Nanobody substitutions against ClpB

The target is the ATP-dependent Clp protease ATP-binding subunit ClpB from Eubacteriales, or possibly one domain of it.

Target sequence: MVLFKSRYEKELDALMTKIDMNMSNNYKDNAQADFQELESRFTEMKEQGRLKEKTCLYYENRVSDYREKLKGYTHKDQKPYWT

The site is mostly helical, running along the target from Lys10 to Asn25 and from Arg62 to Lys69, with Phe4 and Lys5 in a loop. The binder is a 126-residue nanobody, numbered sequentially along its chain.

Starting sequence: QVQLVESGGGLVQAGGSLRLSCAVSGRTDSTALVGWFRQAPGKEREFVATIVWYDDQTLYADSVKGRFTISRDTAKNMVFLQMNSLKIEDTALYYCAVITSPGFLDYSRPKSYDYWGQGTQVTVSS

Predicted starting complex, target first:
């Protein structure tokens, strides 16, 4: 149980909030760009050993969720799940 | 773990303005978003606005866009709702709420918010 988030976790959370906000505003290109940044930063943090194993699993699941959701948010004219 | 106290409500004439404040205390370092919701008698709790704590991104309900402005002061752990051009239909109990575990959420839904204040009453008269 983690009571406080590291600055690395806060950075990933901030990227996720950007994706969520852009999806809520239907800014498809911005949401895709923020997701690419989320993937890049998460991969880098894993390679540098910045995240504990449980934390890596949590964010890997979130990245997987976004990847799946954002596939339908490009060329299919699908609305985001929560709109 | 997070406590929220709203203030600044009151009685105001239609066309007038009010500024609501939300004081965030406790484990404020876990705050990711702070939003405002409102509930009129006999109605469901309605999204008003939300702001990302880390940057200046905001989201507004269509009914308040252009009239209300949400802002934050991270040094004081405060969030504000500036309400201009008030209408009778803005009469409600206004709540602030916090998300501490963001990501893959609809921030306009009350269920996304972990902690809630007690509310401050705003009454708009004709």
């Amino acid at each position: 149980m983690v009571l406080f988030k590291s600055r690395y976790e806060k950075e990933l959370d901030a990227l996720m909030t950007k994706i969520d906000m852009n999806m809520s505003n239907n800014y498809k290109d911005n949401a895709q760009a923020d997701f690419q940044e989320l993937e890049s930063r998460f991969t880098e943090m894993k390679e540098q050993g910045r995240l504990k194993e449980k934390t890596c699993l949590y964010y890997e699941n979130r990245v997987s969720d976004y990847r799946e959701k954002l596939k339908g948010y490009t060329h299919k004219d699908q609305k985001p799940y929560w709109t | 773990q997070v406590q929220l106290v709203e203030s600044g409500g009151g009685l105001v004439q239609a066309g007038g303005s009010l500024r609501l404040s939300c004081a965030v205390s406790g484990r404020t370092d876990s705050t990711a978003l702070v939003g405002w919701f409102r509930q009129a008698p006999g109605k469901e709790r309605e999204f008003v606005a939300t702001i990302v704590w880390y940057d200046d991104q905001t989201l507004y309900a269509d009914s308040v866009k252009g009239r209300f402005t949400i802002s934050r002061d991270t040094a004081k752990n405060m969030v504000f709702l500036q309400m201009n051009s008030l209408k009778i239909e803005d009469t409600a109990l206004y709540y602030c709420a916090v998300i501490t575990s963001p990501g893959f959420l609809d921030y306009s839904r009350p269920k996304s918010y972990d902690y809630w204040g007690q509310g401050t009453q705003v009454t708009v008269s004709s």

Every structure and outcome here is computed, and nothing has been measured. Each trial is compared with the parent sequence, the best design up to that point.

The predicted effect of L33T+L59F+F104E on binding is a large reduction, and no reliable complex emerges. In the parent, Leu33 (CDR1) grazes target Thr17 and Met21, Leu59 (CDR2) rests on target Met21 and Ser24, and Phe104 (CDR3) lies against target Asp65, Tyr66 and Lys69. Glutamate at 104 would replace a ring with negative charge near the target's Asp20 and Asp65, a plausible cost.

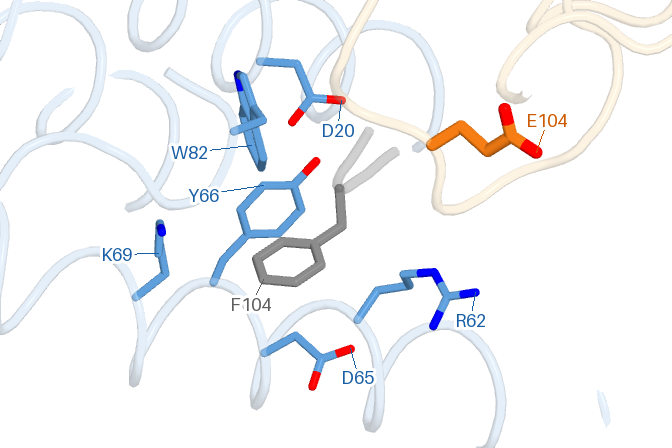
F104E laid onto the parent's pose near target Asp20, Asp65, Tyr66 and Lys69, with the old side chain gray, the new one orange and target residues blue. In every panel, a dashed line is a polar contact in that particular model; the text goes by what most predictions agree on, which may be fewer bonds.

With L33F+T100N+L105D, the modelled grip on the target loosens greatly, leaving the binder's placement uncertain. The parent's CDR3 backbone hydrogen-bonds to target Lys5 at Thr100 and to target Asp20 at Leu105. Aspartate at 105 might repel Asp20, though the other substitutions could also be responsible.

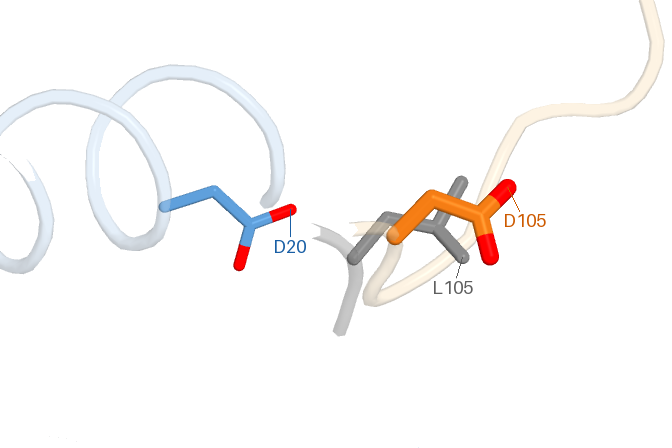
L105D laid onto the parent's pose beside target Asp20.

The L33Y+T50Y+T100S variant is seemingly a much weaker binder, which the model cannot place dependably. Binder Leu33 and Thr50 (CDR2) only brush target Met21, yet tyrosines in both places may be too bulky to fit.

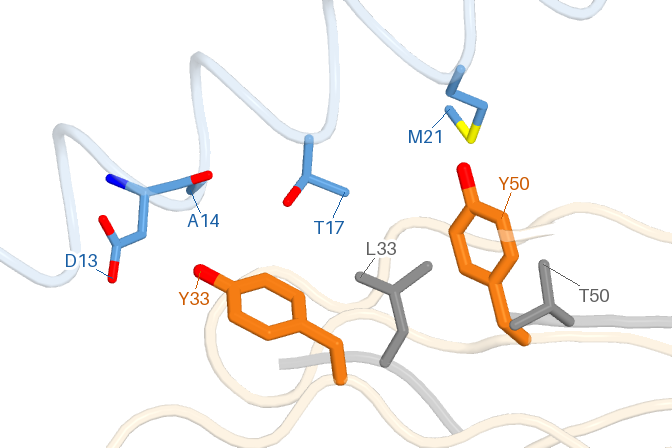
L33Y+T50Y with target Asp13, Ala14, Thr17 and Met21.

Calculations indicate that P102L+D106E strongly disfavors complex formation, and they give no trustworthy pose. In the parent's CDR3, Pro102 sits against target Asp13 and Thr17, and Asp106 against target Trp82. Proline restricts the backbone, so replacing it may unsettle the loop.

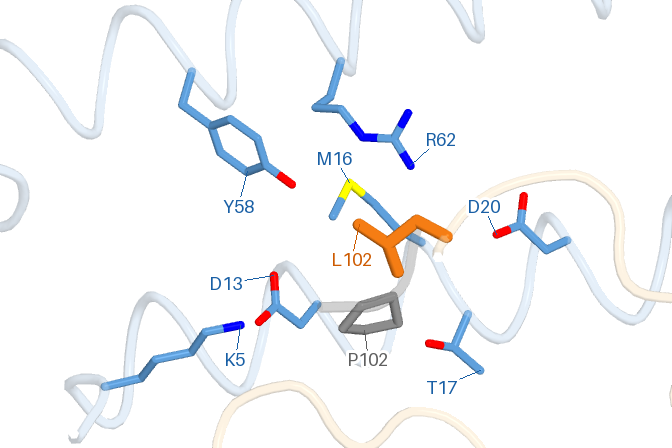
P102L with target Asp13, Met16, Thr17 and Asp20.

L105F+S108W+D114S, all in CDR3, is predicted to yield a tighter binder and becomes the parent sequence. Where Leu105 offered a backbone hydrogen bond to target Asp20, Phe105 spreads over target Thr17, Asp20 and Met21, and its backbone bonds to target Ser24. Binder Trp108 just reaches Ser24, which the old serine did not, while position 114 stays out of steady contact. The phenylalanine's coverage of the helix probably helps, although the substitutions are not tested separately.

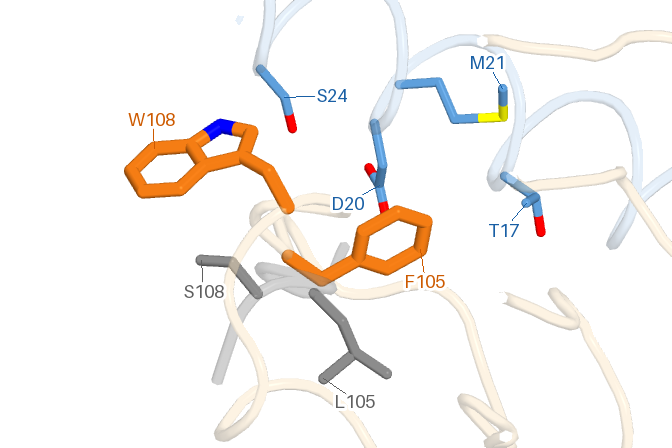
L105F+S108W with target Thr17, Asp20, Met21 and Ser24.

The computed effect of L59S+Y107I+R109Q on binding is an improvement, and all three are carried forward. Binder Ser59 keeps leucine's contact with target Met21 and adds a hydrogen bond to target Asn25. In CDR3, Tyr107, by now lying against target Ser24 and hydrogen-bonded to Asn25, gives way to an isoleucine that packs against Met21 and Ser24, bonding to the latter through its backbone. Binder Trp108 also gains a hydrogen bond to Asn25, while position 109 makes no lasting contact. The arrangement appears to match nonpolar surface to the methionine and polar groups to the asparagine.

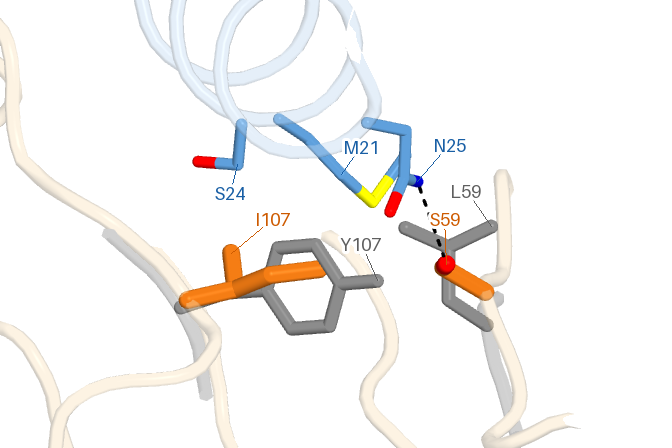
L59S+Y107I with target Met21, Ser24 and Asn25.

The predicted grip of the Y54G+F104V+D106E variant loosens sharply, and its pose shifts. Glycine gives up the contact of binder Tyr54 (CDR2) with target Lys10, and Glu106 loses a faint one with target Ser24. Binder Val104 only skims target Asp20, Arg62 and Tyr66, suggesting that it is too short to replace the phenylalanine. A new salt bridge from binder Asp29 to target Lys5 does not compensate.

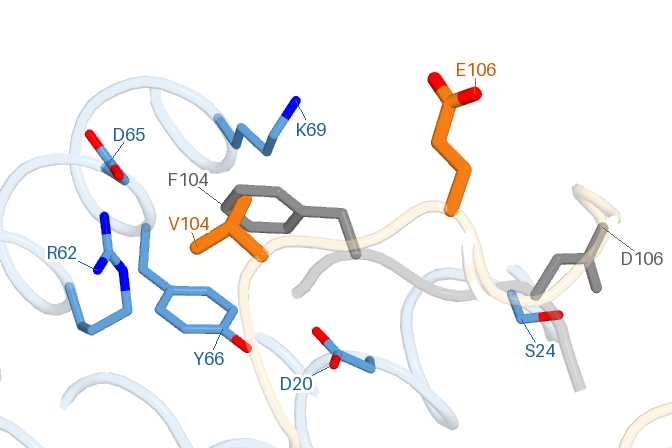
F104V+D106E with target Asp20, Ser24, Arg62, Asp65, Tyr66 and Lys69.

The G103N+S112D variant, altered in CDR3 and modelled with the target, is seemingly a stronger binder and takes over as the parent sequence. Binder Asn103 keeps glycine's backbone hydrogen bond to target Asp20 but drops the one to target Tyr66, and position 112 has no steady contact before or after. The backbone of binder Phe105 now also bonds to Asp20. Better anchoring on that carboxylate may explain the gain.

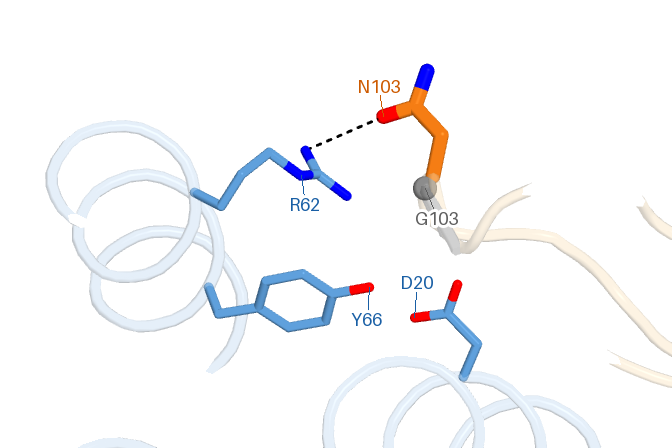
G103N with target Asp20, Arg62 and Tyr66.

According to the calculations, T58A+F104M+D106Q disfavors complex formation. Binder Met104 retains phenylalanine's contacts, while positions 58 (CDR2) and 106 still only graze target Met21 and Ser24, respectively. Binder Trp108 trades its packing on Ser24 and its bond to target Asn25 for a bond to the Ser24 backbone. That change, or methionine's greater flexibility, could account for the decline.

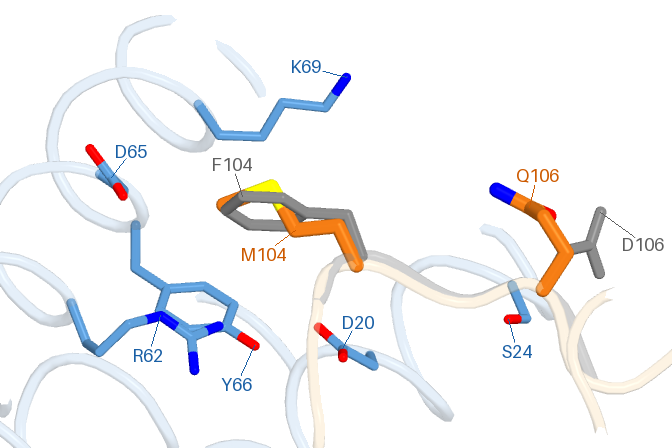
F104M+D106Q with target Asp20, Ser24, Asp65, Tyr66 and Lys69.

T50V+T58I+P102E is expected to yield a far looser binder, with no credible pose. In the parent, Thr50 lies against target Met21, and Pro102 now rests on target Met16 with a backbone hydrogen bond to target Arg62. Glutamate would remove the proline's rigidity and bring negative charge near the target's Asp13 and Asp20.

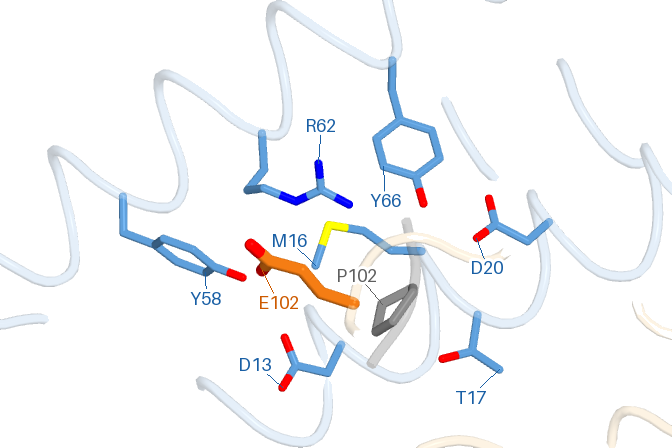
P102E laid onto the parent's pose near target Asp13, Met16, Asp20 and Arg62.

The predicted effect of D29N+T58D+N103S on binding is roughly neutral, so the parent stays. Binder position 29 (CDR1) loses its faint contact with target Phe4 and Lys5, and Asp58 brushes target Met21 as threonine did. Binder Ser103 preserves the backbone bond to target Asp20, suggesting that this bond does not depend on asparagine.

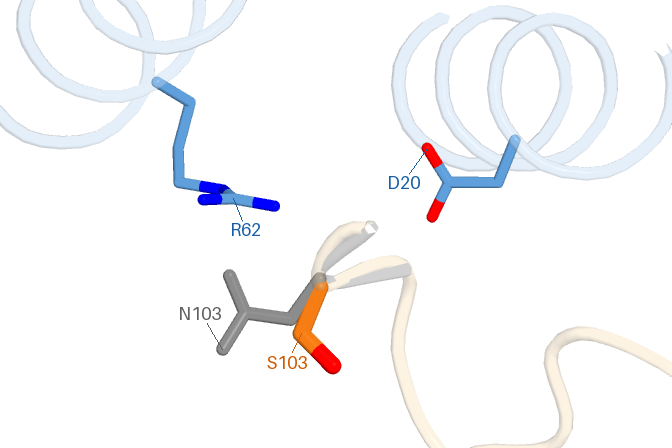
N103S with target Asp20 and Arg62.

With D29I+P102K+F104M, the modelled grip loosens. Binder Ile29 settles against target Lys5, and Met104 again keeps the ring's contacts, but Lys102 loses proline's hold on target Met16 and Arg62. Although binder Asn103 gains a hydrogen bond to target Tyr66, both it and Phe105 lose their backbone bonds to target Asp20. This fits the idea that proline shapes the loop.

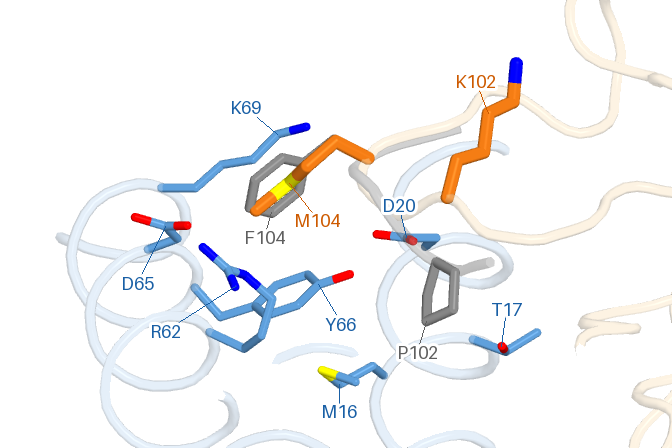
P102K+F104M with target Met16, Asp20, Arg62, Asp65, Tyr66 and Lys69.

The S59R+F104Y+F105D variant appears in the model to be a far weaker binder, and its position is unresolved. Arginine may be too long for the place where binder Ser59 meets target Met21 and Asn25, and Tyr104 adds a hydroxyl to a well-packed ring. Binder Asp105 would substitute a like charge for the ring covering target Asp20.

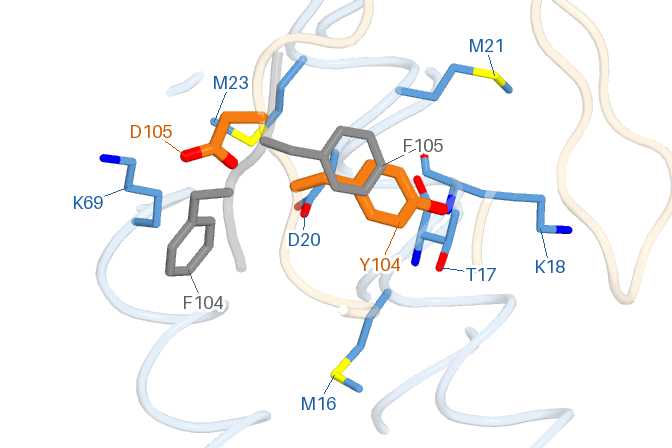
F104Y+F105D laid onto the parent's pose near target Thr17, Asp20, Met21 and Lys69.

Calculations indicate that T58F+F105N+W108L heavily disfavors complex formation. Binder Phe58 gains nothing at target Met21. Asn105 in the binder gives up phenylalanine's packing on target Thr17 and Asp20 and merely grazes target Ser24, while Leu108 loses tryptophan's contacts with Ser24 and target Asn25. The unchanged binder Phe104 also comes away from target Asp65, Tyr66 and Lys69, suggesting that these CDR3 residues support one another.

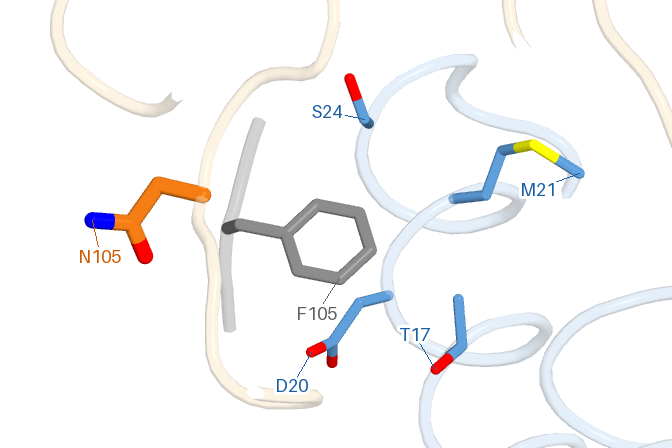
F105N with target Thr17, Asp20, Met21 and Ser24.

L33H+F105Y+I107V is predicted to yield a much looser binder that cannot be placed reliably. In the parent, Leu33 and Phe105 both lie against target Thr17, and Ile107 covers target Met21 and Ser24. Added polarity at 33 and 105, or less bulk at 107, may spoil that fit, but the parent's contacts do not settle the cause.

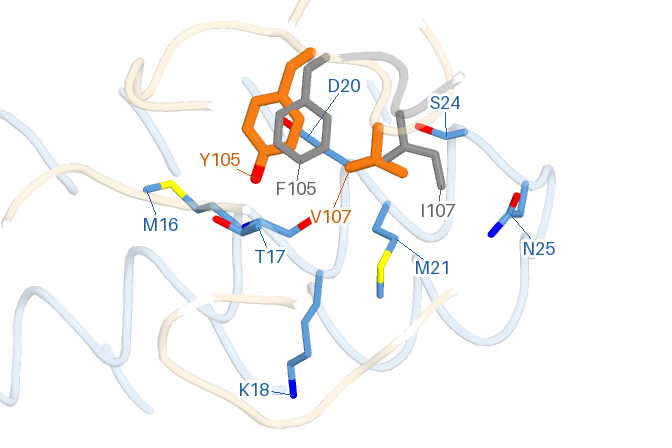
F105Y+I107V with target Thr17, Asp20, Met21 and Ser24.

The computed effect of Y54L+F105W+I107E on binding is a steep reduction, without a dependable pose. The binder loses the Tyr54 ring beside target Lys10, carries a larger ring at 105 and puts a charge where Ile107 met target Met21. Crowding and a buried carboxylate are both possible causes.

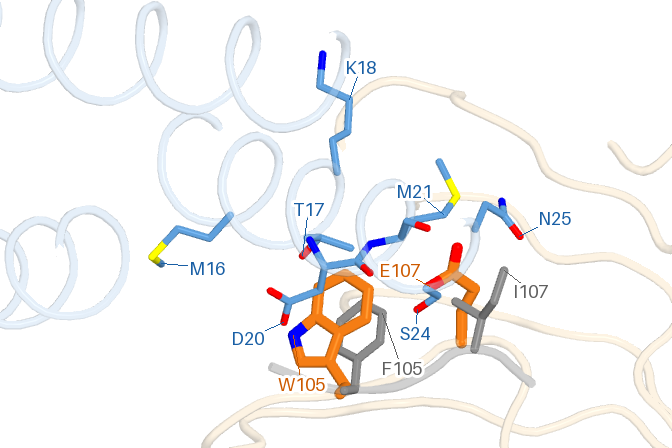
F105W+I107E with target Thr17, Asp20, Met21 and Ser24.

The best design overall carries L59S+G103N+L105F+Y107I+S108W+R109Q+S112D+D114S. It is predicted to bind far better than the starting nanobody, with a confidently modelled interface.

Final sequence: QVQLVESGGGLVQAGGSLRLSCAVSGRTDSTALVGWFRQAPGKEREFVATIVWYDDQTSYADSVKGRFTISRDTAKNMVFLQMNSLKIEDTALYYCAVITSPNFFDIWQPKDYSYWGQGTQVTVSS

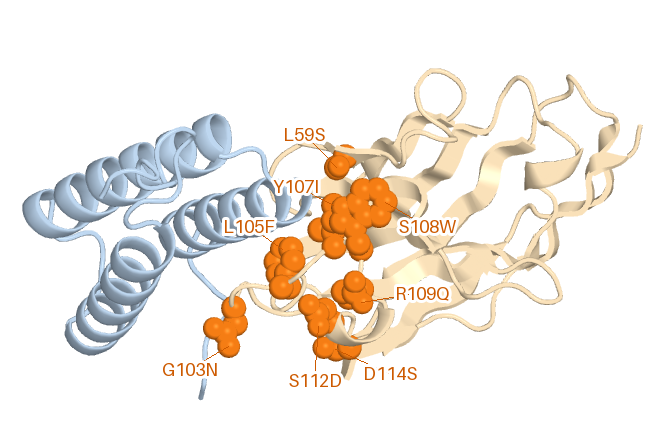
The whole final complex, with the target pale blue, the binder pale orange and side chains that differ from the start as orange spheres.

The predictions favor a binder that covers the target's Thr17 and Met21 while hydrogen-bonding to its Asp20, Ser24 and Asn25. CDR3 carries much of this interface, with proline at 102, backbone bonds to Asp20 from 103 through 105, and phenylalanines at 104 (against target Asp65, Tyr66 and Lys69) and 105 (against Thr17 and Asp20). Nonpolar Ile107 suits Met21, and Trp108 and a small polar Ser59 suit Asn25. Elsewhere in the binder, Leu33, Thr50 and Val52 pack against the same helix, Tyr54 meets target Lys10, and Asp55 forms a salt bridge with target Lys18. Positions 29, 58 and 103 tolerate some change.

The predictions argue against acidic side chains at binder positions 102, 104, 105 and 107, rings at 33 and 50, and replacing Pro102 or either CDR3 phenylalanine, even with another aromatic residue. Every trial combines substitutions, so these single-position preferences remain inferences.